# Fitting a helical minibinder to a DUF6431 protein

This site asks a binder to cover exposed hydrophobic side chains while also accommodating nearby charges and backbone groups, which need partners once water is displaced. The target is a DUF6431 domain-containing protein from Carboxydothermus pertinax, and the binder has 81 residues and meets it with two helices.

Target sequence: MIFYDFGLSVREYARRGKKNDFPEVDICPHCKGHIRLLRHGFYFRYAITNNNDFSIPICRLRCPSCGKTVSIIPSFLLPYFQHSVATILIKL

Starting binder: SKKEAALMRFERDMMELMKSFEKNQYKQIDIMKKRYAKGGKKGMKKYKKMKKAMEKNMQDDMNESYEIALTEALEKIAKMN

This is the structural model for those sequences.
């Protein structure tokens, strides 16, 4: 998965839906190839807040070199998980 | 060896992270259960659908993140002196 800070609240991201400004990705996280990843549709998942829940689109990309897919995950969705994985790798 | 120790530490740390991630996701699922339980039969049907989707997302998140992190860890370990 690729984490991205859209600079939006959960509500604003949900309101914009598929019309959000999704980043271009030029490096595949699976194979490390320097290649433009291609749009591969969307899937919906729930974002749970204390007051409300939202159905939000998650953009999927596909690497044309290795064929694997990756999701663009808004940073507000899994902030602890993103940080923790990075910390484990830095400790190596 | 140092490389074997580093890989074992990576695997242990990732396992503990996945357990913590799963626990936090089930806390969110519990919030949804409480929120939708007050809607009776229709509310519980929606909750069950949402729970199933969230459990699938959680499993996919863990699998994808582990695969990518392992690749990076193996590259770093291969470069160790």
């Amino acid at each position: 998965m690729i984490f991205y800070d859209f600079g939006l609240s959960v509500r604003e991201y949900a309101r914009r839906g598929k019309k959000n400004d999704f980043p271009e990705v030029d490096i595949c996280p699976h194979c490390k190839g320097h290649i433009r990843l291609l749009r591969h549709g969307f899937y919906f998942r729930y974002a749970i807040t204390n007051n409300n829940d939202f159905s939000i689109p998650i953009c999927r990309l596909r690497c044309p070199s290795c064929g694997k897919t990756v999701s663009i995950i808004p940073s507000f969705l899994l902030p602890y998980f993103q940080h923790s994985v990075a910390t484990i790798l830095i400790k190596l | 060896s140092k490389k074997e120790a580093a890989l074992m530490r990576f695997e242990r740390d990732m396992m503990e992270l996945m357990k913590s991630f799963e626990k936090n996701q089930y806390k969110q699922i519990d919030i949804m259960k409480k929120r939708y339980a007050k809607g009776g039969k229709k509310g519980m049907k929606k909750y069950k659908k949402m729970k199933k989707a969230m459990e699938k997302n959680m499993q996919d998140d863990m699998n994808e993140s582990y695969e990518i992190a392992l690749t990076e860890a193996l590259e770093k370990i291969a470069k160790m002196n």

All structures and outcomes here are computed, and no affinity was measured. Mutations are always in the binder, and each variant is made from, and compared with, the best design so far.

## The target's 49–53 region and its surroundings

Would S20→E/R35→S/A69→D change how strongly the binder holds the target? R35 hydrogen-bonds to the backbone of target T49, N50 and N52 and forms a salt bridge with D53. S20 grazes target Y80, and A69 grazes V85 and L89.

Prediction: Yes, it binds more weakly. The pose changes, with E20 against target P79, D69 brushing R62 and S35 lacking a steady partner. Serine is probably too short to replace arginine's network.

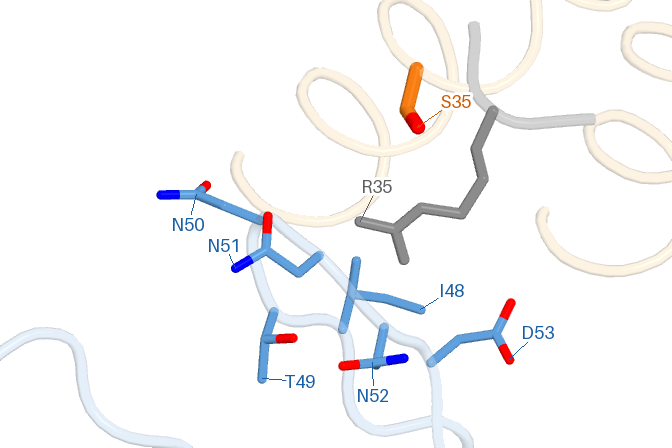
R35→S beside target residues 48–53, with the old side chain gray, the new one orange and the target's residues blue. These views use one predicted model apiece and draw its polar contacts as dashes; a bond that most other predictions lack is treated as absent in the text.

Is binding impaired by M32→F/M50→H/D61→K? The methionines rest on target I48 and Y46 respectively, while D61 touches target M1 and pairs with R45.

Prediction: Yes, severely. No reliable pose emerges. Placing lysine opposite target R45 may turn attraction into repulsion.

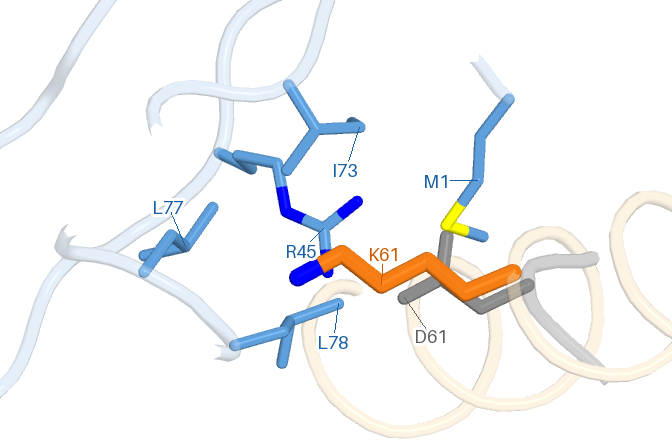
D61→K laid onto the earlier pose, near target M1, R45 and L78.

Does R35→Y/N57→Y hurt binding? R35 holds the target loop and D53, and N57 lies against target R45.

Prediction: Yes, badly. The binder shifts, bringing Y35 onto target Y46 and Y57 onto Y43 and R60. Tyrosine lacks arginine's charge and multiple donors, and the new packing apparently cannot compensate.

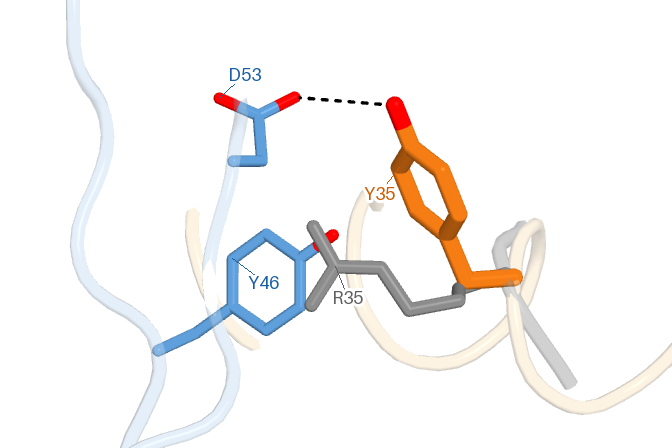
R35→Y with target Y46 and D53, the old binder laid onto the new pose.

Is binding diminished in the Y36→F/I68→K variant? Y36 hydrogen-bonds to target D53, and I68 covers target P29 and H30.

Prediction: Yes, diminished. F36 still touches D53 but has no hydroxyl to bond with it. The binder's K68 only skims target M1 and P29, and E67 loses its salt bridge to the target's K68. Either site could be responsible.

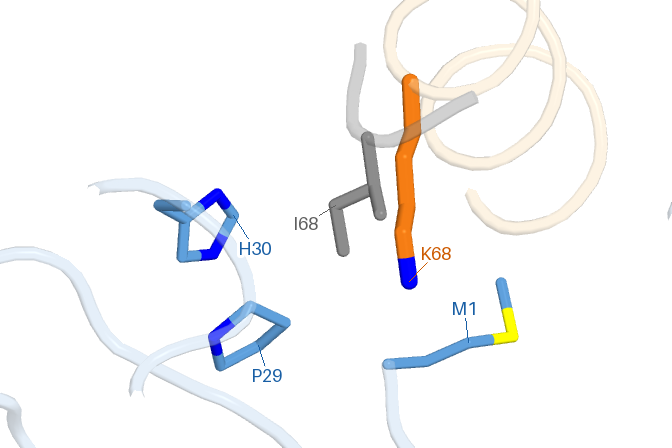
I68→K near target M1, P29 and H30.

## Around target I88, I48 and M1

What does M14→L/Q28→G do to affinity? M14 sits on target I88, and Q28 on target I48.

Prediction: It lowers it. Both replacements scarcely reach their partners, suggesting that these isoleucines are better covered by longer side chains.

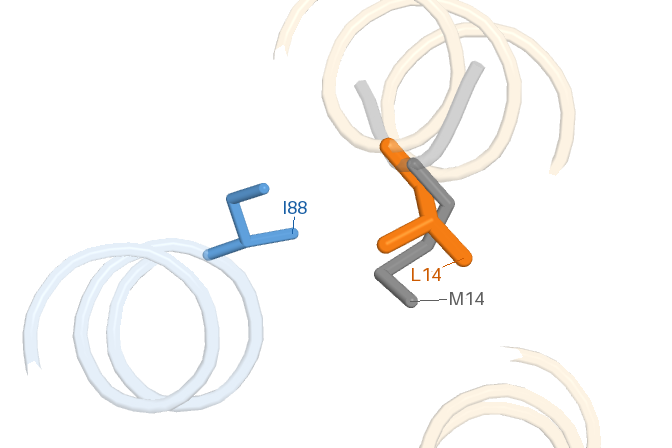
M14→L beside target I88.

Does M14→I/N24→R/E64→H cost any binding? M14 covers target I88 and N24 grazes Y80. E64 hydrogen-bonds to the backbone of target M1 and S71 and touches V70.

Prediction: Yes, binding drops. H64 keeps only the interactions with M1, and R24 merely brushes target P79. I14, like leucine, hardly meets I88, so methionine's flexible reach may matter.

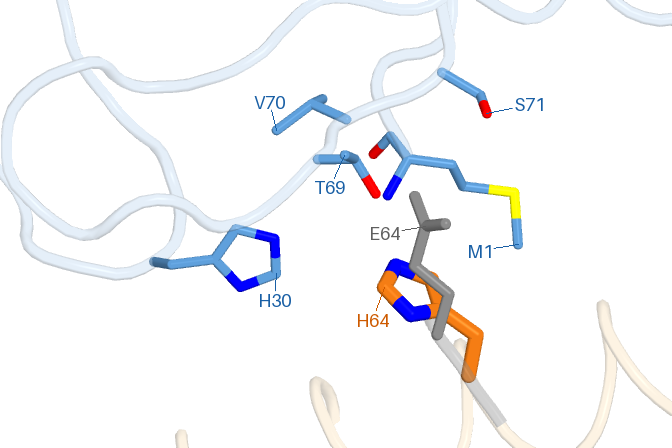
E64→H among target M1, H30, V70 and S71.

## Around target Y46, K32 and F81

Would Y36→Q/A53→Q/T71→V alter binding? Y36 bonds to target D53, while A53 and T71 have only glancing contact with target Y46 and H30.

Prediction: Yes, it binds more strongly, and all three mutations are carried forward. Q36 preserves the hydrogen bond that phenylalanine could not make. The binder's Q53 now lies against target Y46, and V71 against target K32, whose side chain offers a hydrocarbon stretch. Filling these gaps plausibly helps, though the credit cannot be divided.

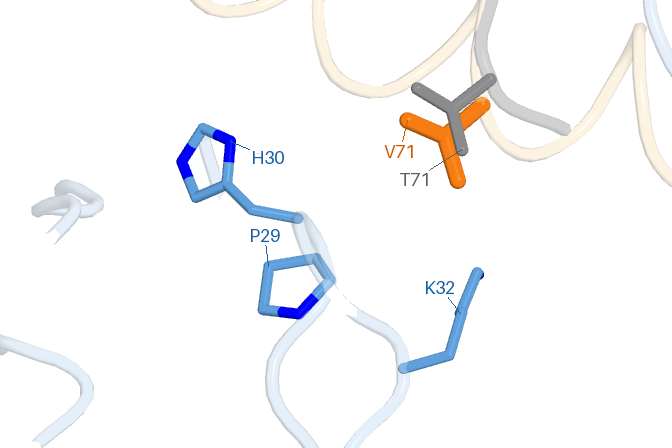
T71→V near target P29, H30 and K32.

Is binding impaired by F21→H/S65→G? F21 contacts target L78 and F81, and S65 contacts target M1 and F81.

Prediction: Not at all; it is enhanced, and this becomes the best design so far. H21 retains both partners, while G65 largely withdraws. L17 and S20 gain contact with target Y80, and E64 adds a hydrogen bond to S71. Smaller side chains may let the helices settle more snugly.

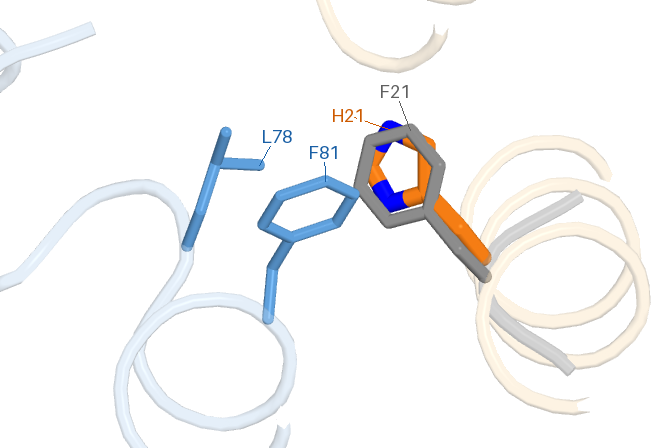
F21→H beside target L78 and F81.

Does S20→D/E72→R/A73→P hurt binding? S20 rests on target Y80, E72 pairs with target K32 and touches L89, and A73 grazes L89 and L92.

Prediction: Yes, greatly. The pose shifts and none of the three keeps a steady contact. Arginine probably repels K32, and proline may distort the second helix.

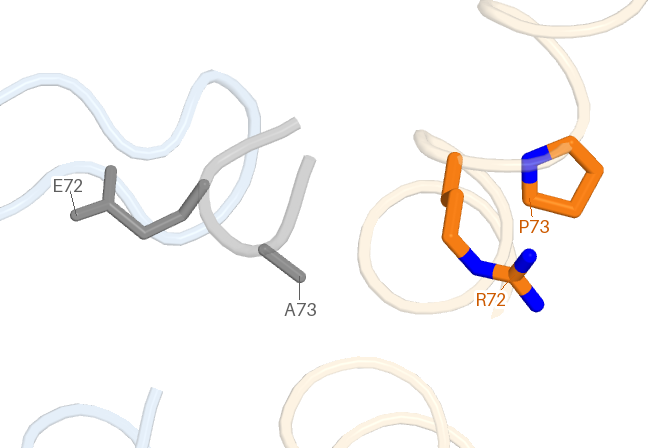
E72→R and A73→P, with the old binder laid onto the new pose.

Is binding diminished in the M54→R/A69→L variant? M54 spans target Y46 and I48, while A69 lightly touches target V85 and L89.

Prediction: Yes, diminished. R54 trades its packing for a hydrogen bond to the backbone of Y46. L69 gains fuller contact with V85 and L89, but F10, M14 and L17 each lose a partner, perhaps because leucine crowds the first helix.

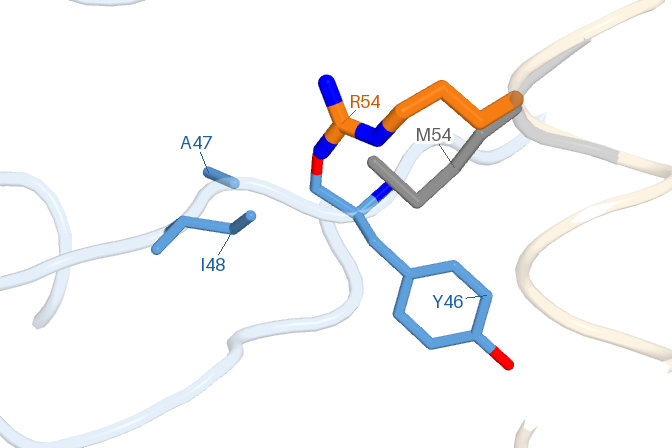
M54→R near target Y46, A47 and I48.

## The target's D53 and R45

What does R35→K/D61→P do to affinity? R35 now bonds to the target backbone from T49 through N52 and pairs with D53. D61 pairs with target R45.

Prediction: It lowers it sharply, and no dependable pose is found. Lysine keeps the charge but lacks arginine's spread of donors, while proline removes an acid and may kink the helix.

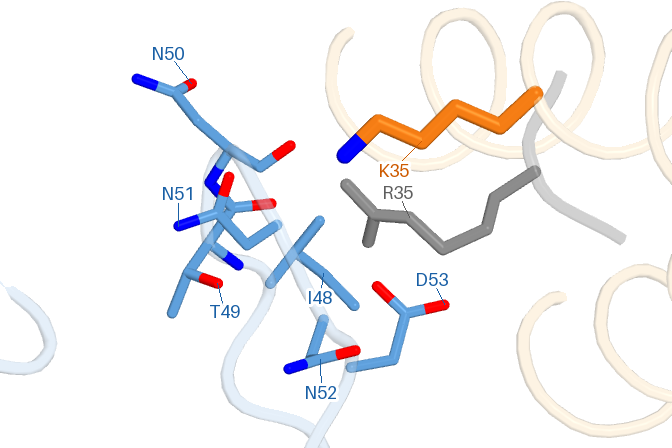
R35→K laid onto the earlier pose, beside target residues 48–53.

Does Q28→M/D61→I cost any binding? Q28 touches target I48, and D61 meets target M1 and R45.

Prediction: Yes, a great deal. M28 reaches target I48, T49 and N50, and I61 meets M1, F3 and L78. However, the R45 salt bridge disappears, along with contacts on Y80 and F81. Extra nonpolar contact seems a poor exchange.

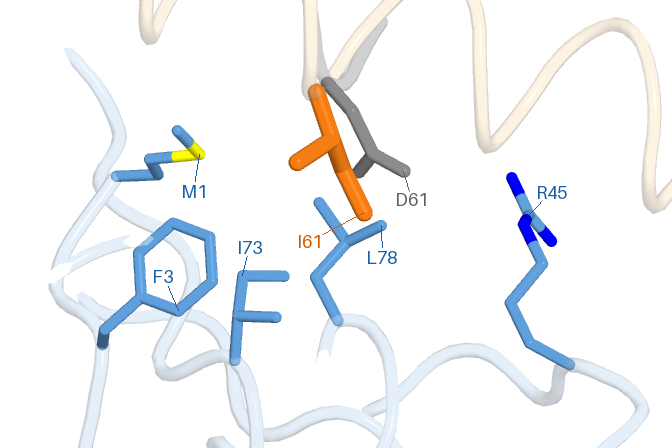
D61→I among target M1, F3, R45, I73 and L78.

## The target's 80–92 region

Would L17→F/A73→I leave binding any different? L17 nestles among target Y80, F81, S84, V85 and I88, and A73 skims L89 and L92.

Prediction: Yes, it is far weaker. I73 presses on L89 and L92, but F17 loses I88, and F10, M18 and H21 each lose a contact. The added bulk may prop the surfaces apart.

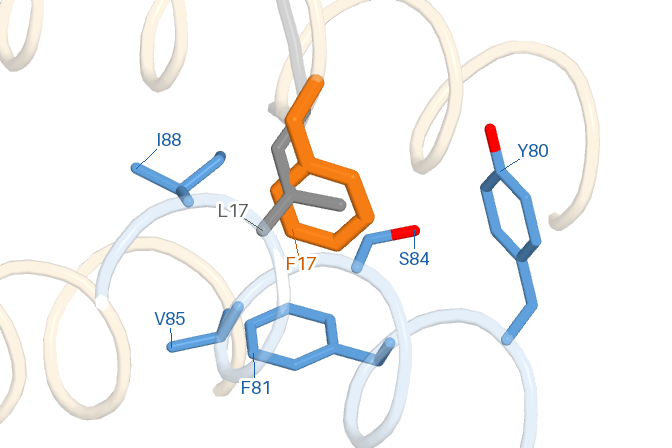
L17→F among target Y80, F81, S84, V85 and I88.

Is binding impaired by L17→A/R35→E/E75→R? L17 fills that same patch, R35 pairs with target D53, and E75 pairs with target K32.

Prediction: Yes, heavily. The model cannot place the binder with confidence. Alanine would likely leave a hollow, and both charge reversals would bring like charges together.

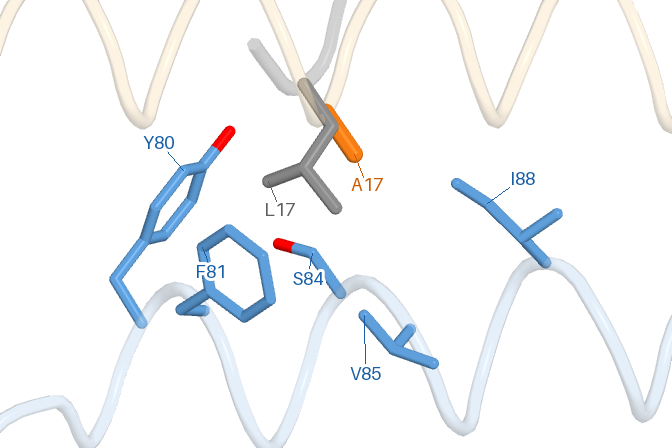
L17→A laid onto the earlier pose, among target Y80, F81, S84, V85 and I88.

Does D13→W/Q28→W/E67→I hurt binding? D13 touches target I88 and Q28 touches I48. E67 lies on target H30 and pairs with K68.

Prediction: Yes, severely. Without a trustworthy pose the cause is unclear, though two bulky rings and the removal of a salt bridge are candidates.

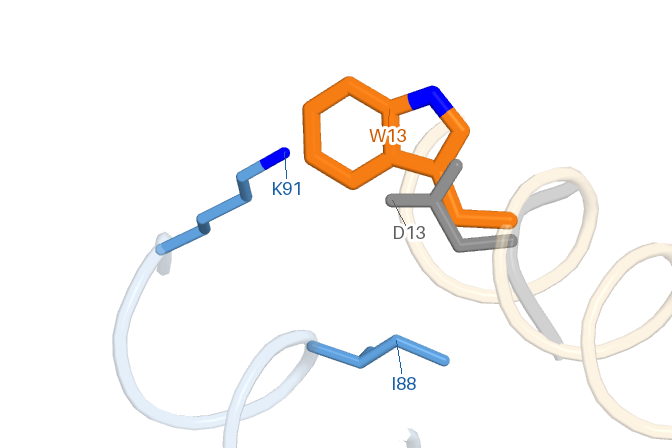
D13→W laid onto the earlier pose, near target I88 and K91.

## The target's N-terminus and its neighbours

Is binding diminished in the R35→N/D61→E/E75→P variant? The original residues pair with target D53, R45 and K32 respectively, and D61 also touches M1.

Prediction: Yes, greatly diminished. In a shifted pose, N35 only grazes D53 and P75 has no steady partner. E61 stays acidic but bonds to target M1 and Y43 instead of R45. Losing all three salt bridges probably outweighs these gains.

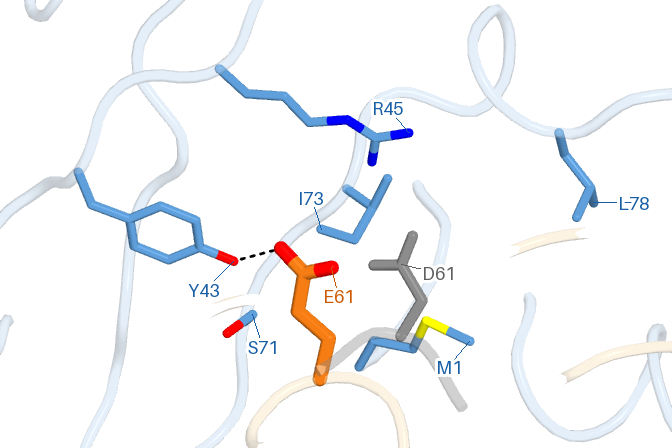
D61→E among target M1, Y43, R45 and S71.

What does R35→Y/E64→M do to affinity? R35 holds the target's 49–53 region, and E64 hydrogen-bonds to target M1 and S71.

Prediction: It lowers it steeply, leaving no credible pose. Methionine cannot reproduce glutamate's hydrogen bonds, and tyrosine again removes arginine's charge, so two polar anchors are probably lost together.

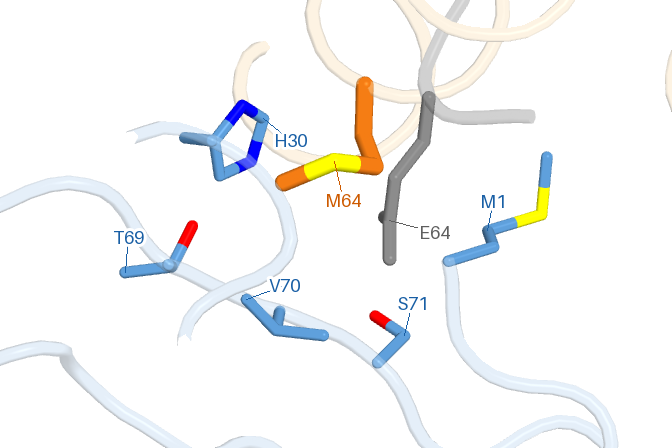
E64→M near target M1, H30, V70 and S71.

## What this target wants

The best design overall carries F21→H/Y36→Q/A53→Q/S65→G/T71→V. It is predicted to bind far better than the start, with a confidently modelled interface.

Final binder: SKKEAALMRFERDMMELMKSHEKNQYKQIDIMKKRQAKGGKKGMKKYKKMKKQMEKNMQDDMNEGYEIALVEALEKIAKMN

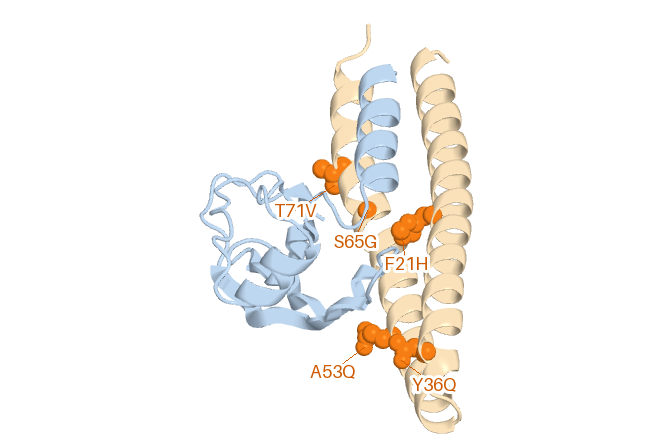
The final complex, with the target pale blue, the binder pale orange and the side chains that differ from the start as orange spheres.

Every variant combines mutations, so preferences at single positions are inferences. The predictions favor closely fitted hydrophobic side chains over target F81, V85, I88 and L89, supplied by binder F10, M14, L17 and M18. Binder M32, M50 and M54 cover target I48 and Y46, and I68 covers P29 and H30. Glutamine at 53 and valine at 71 add contact, while histidine at 21 and glycine at 65 suit the space around target F81.

Among polar contacts, the predictions favor arginine at binder 35 for the target loop and D53, a hydrogen-bonding side chain at 36, aspartate at 61 for target R45, and glutamate at 64 for M1 and S71. Binder glutamates 67, 72 and 75 complement the target's K68 and K32.

They disfavor reversing these charges, placing proline in the helices, shrinking or enlarging L17, adding bulk at 69 or 73, and giving up a salt bridge for more hydrophobic contact.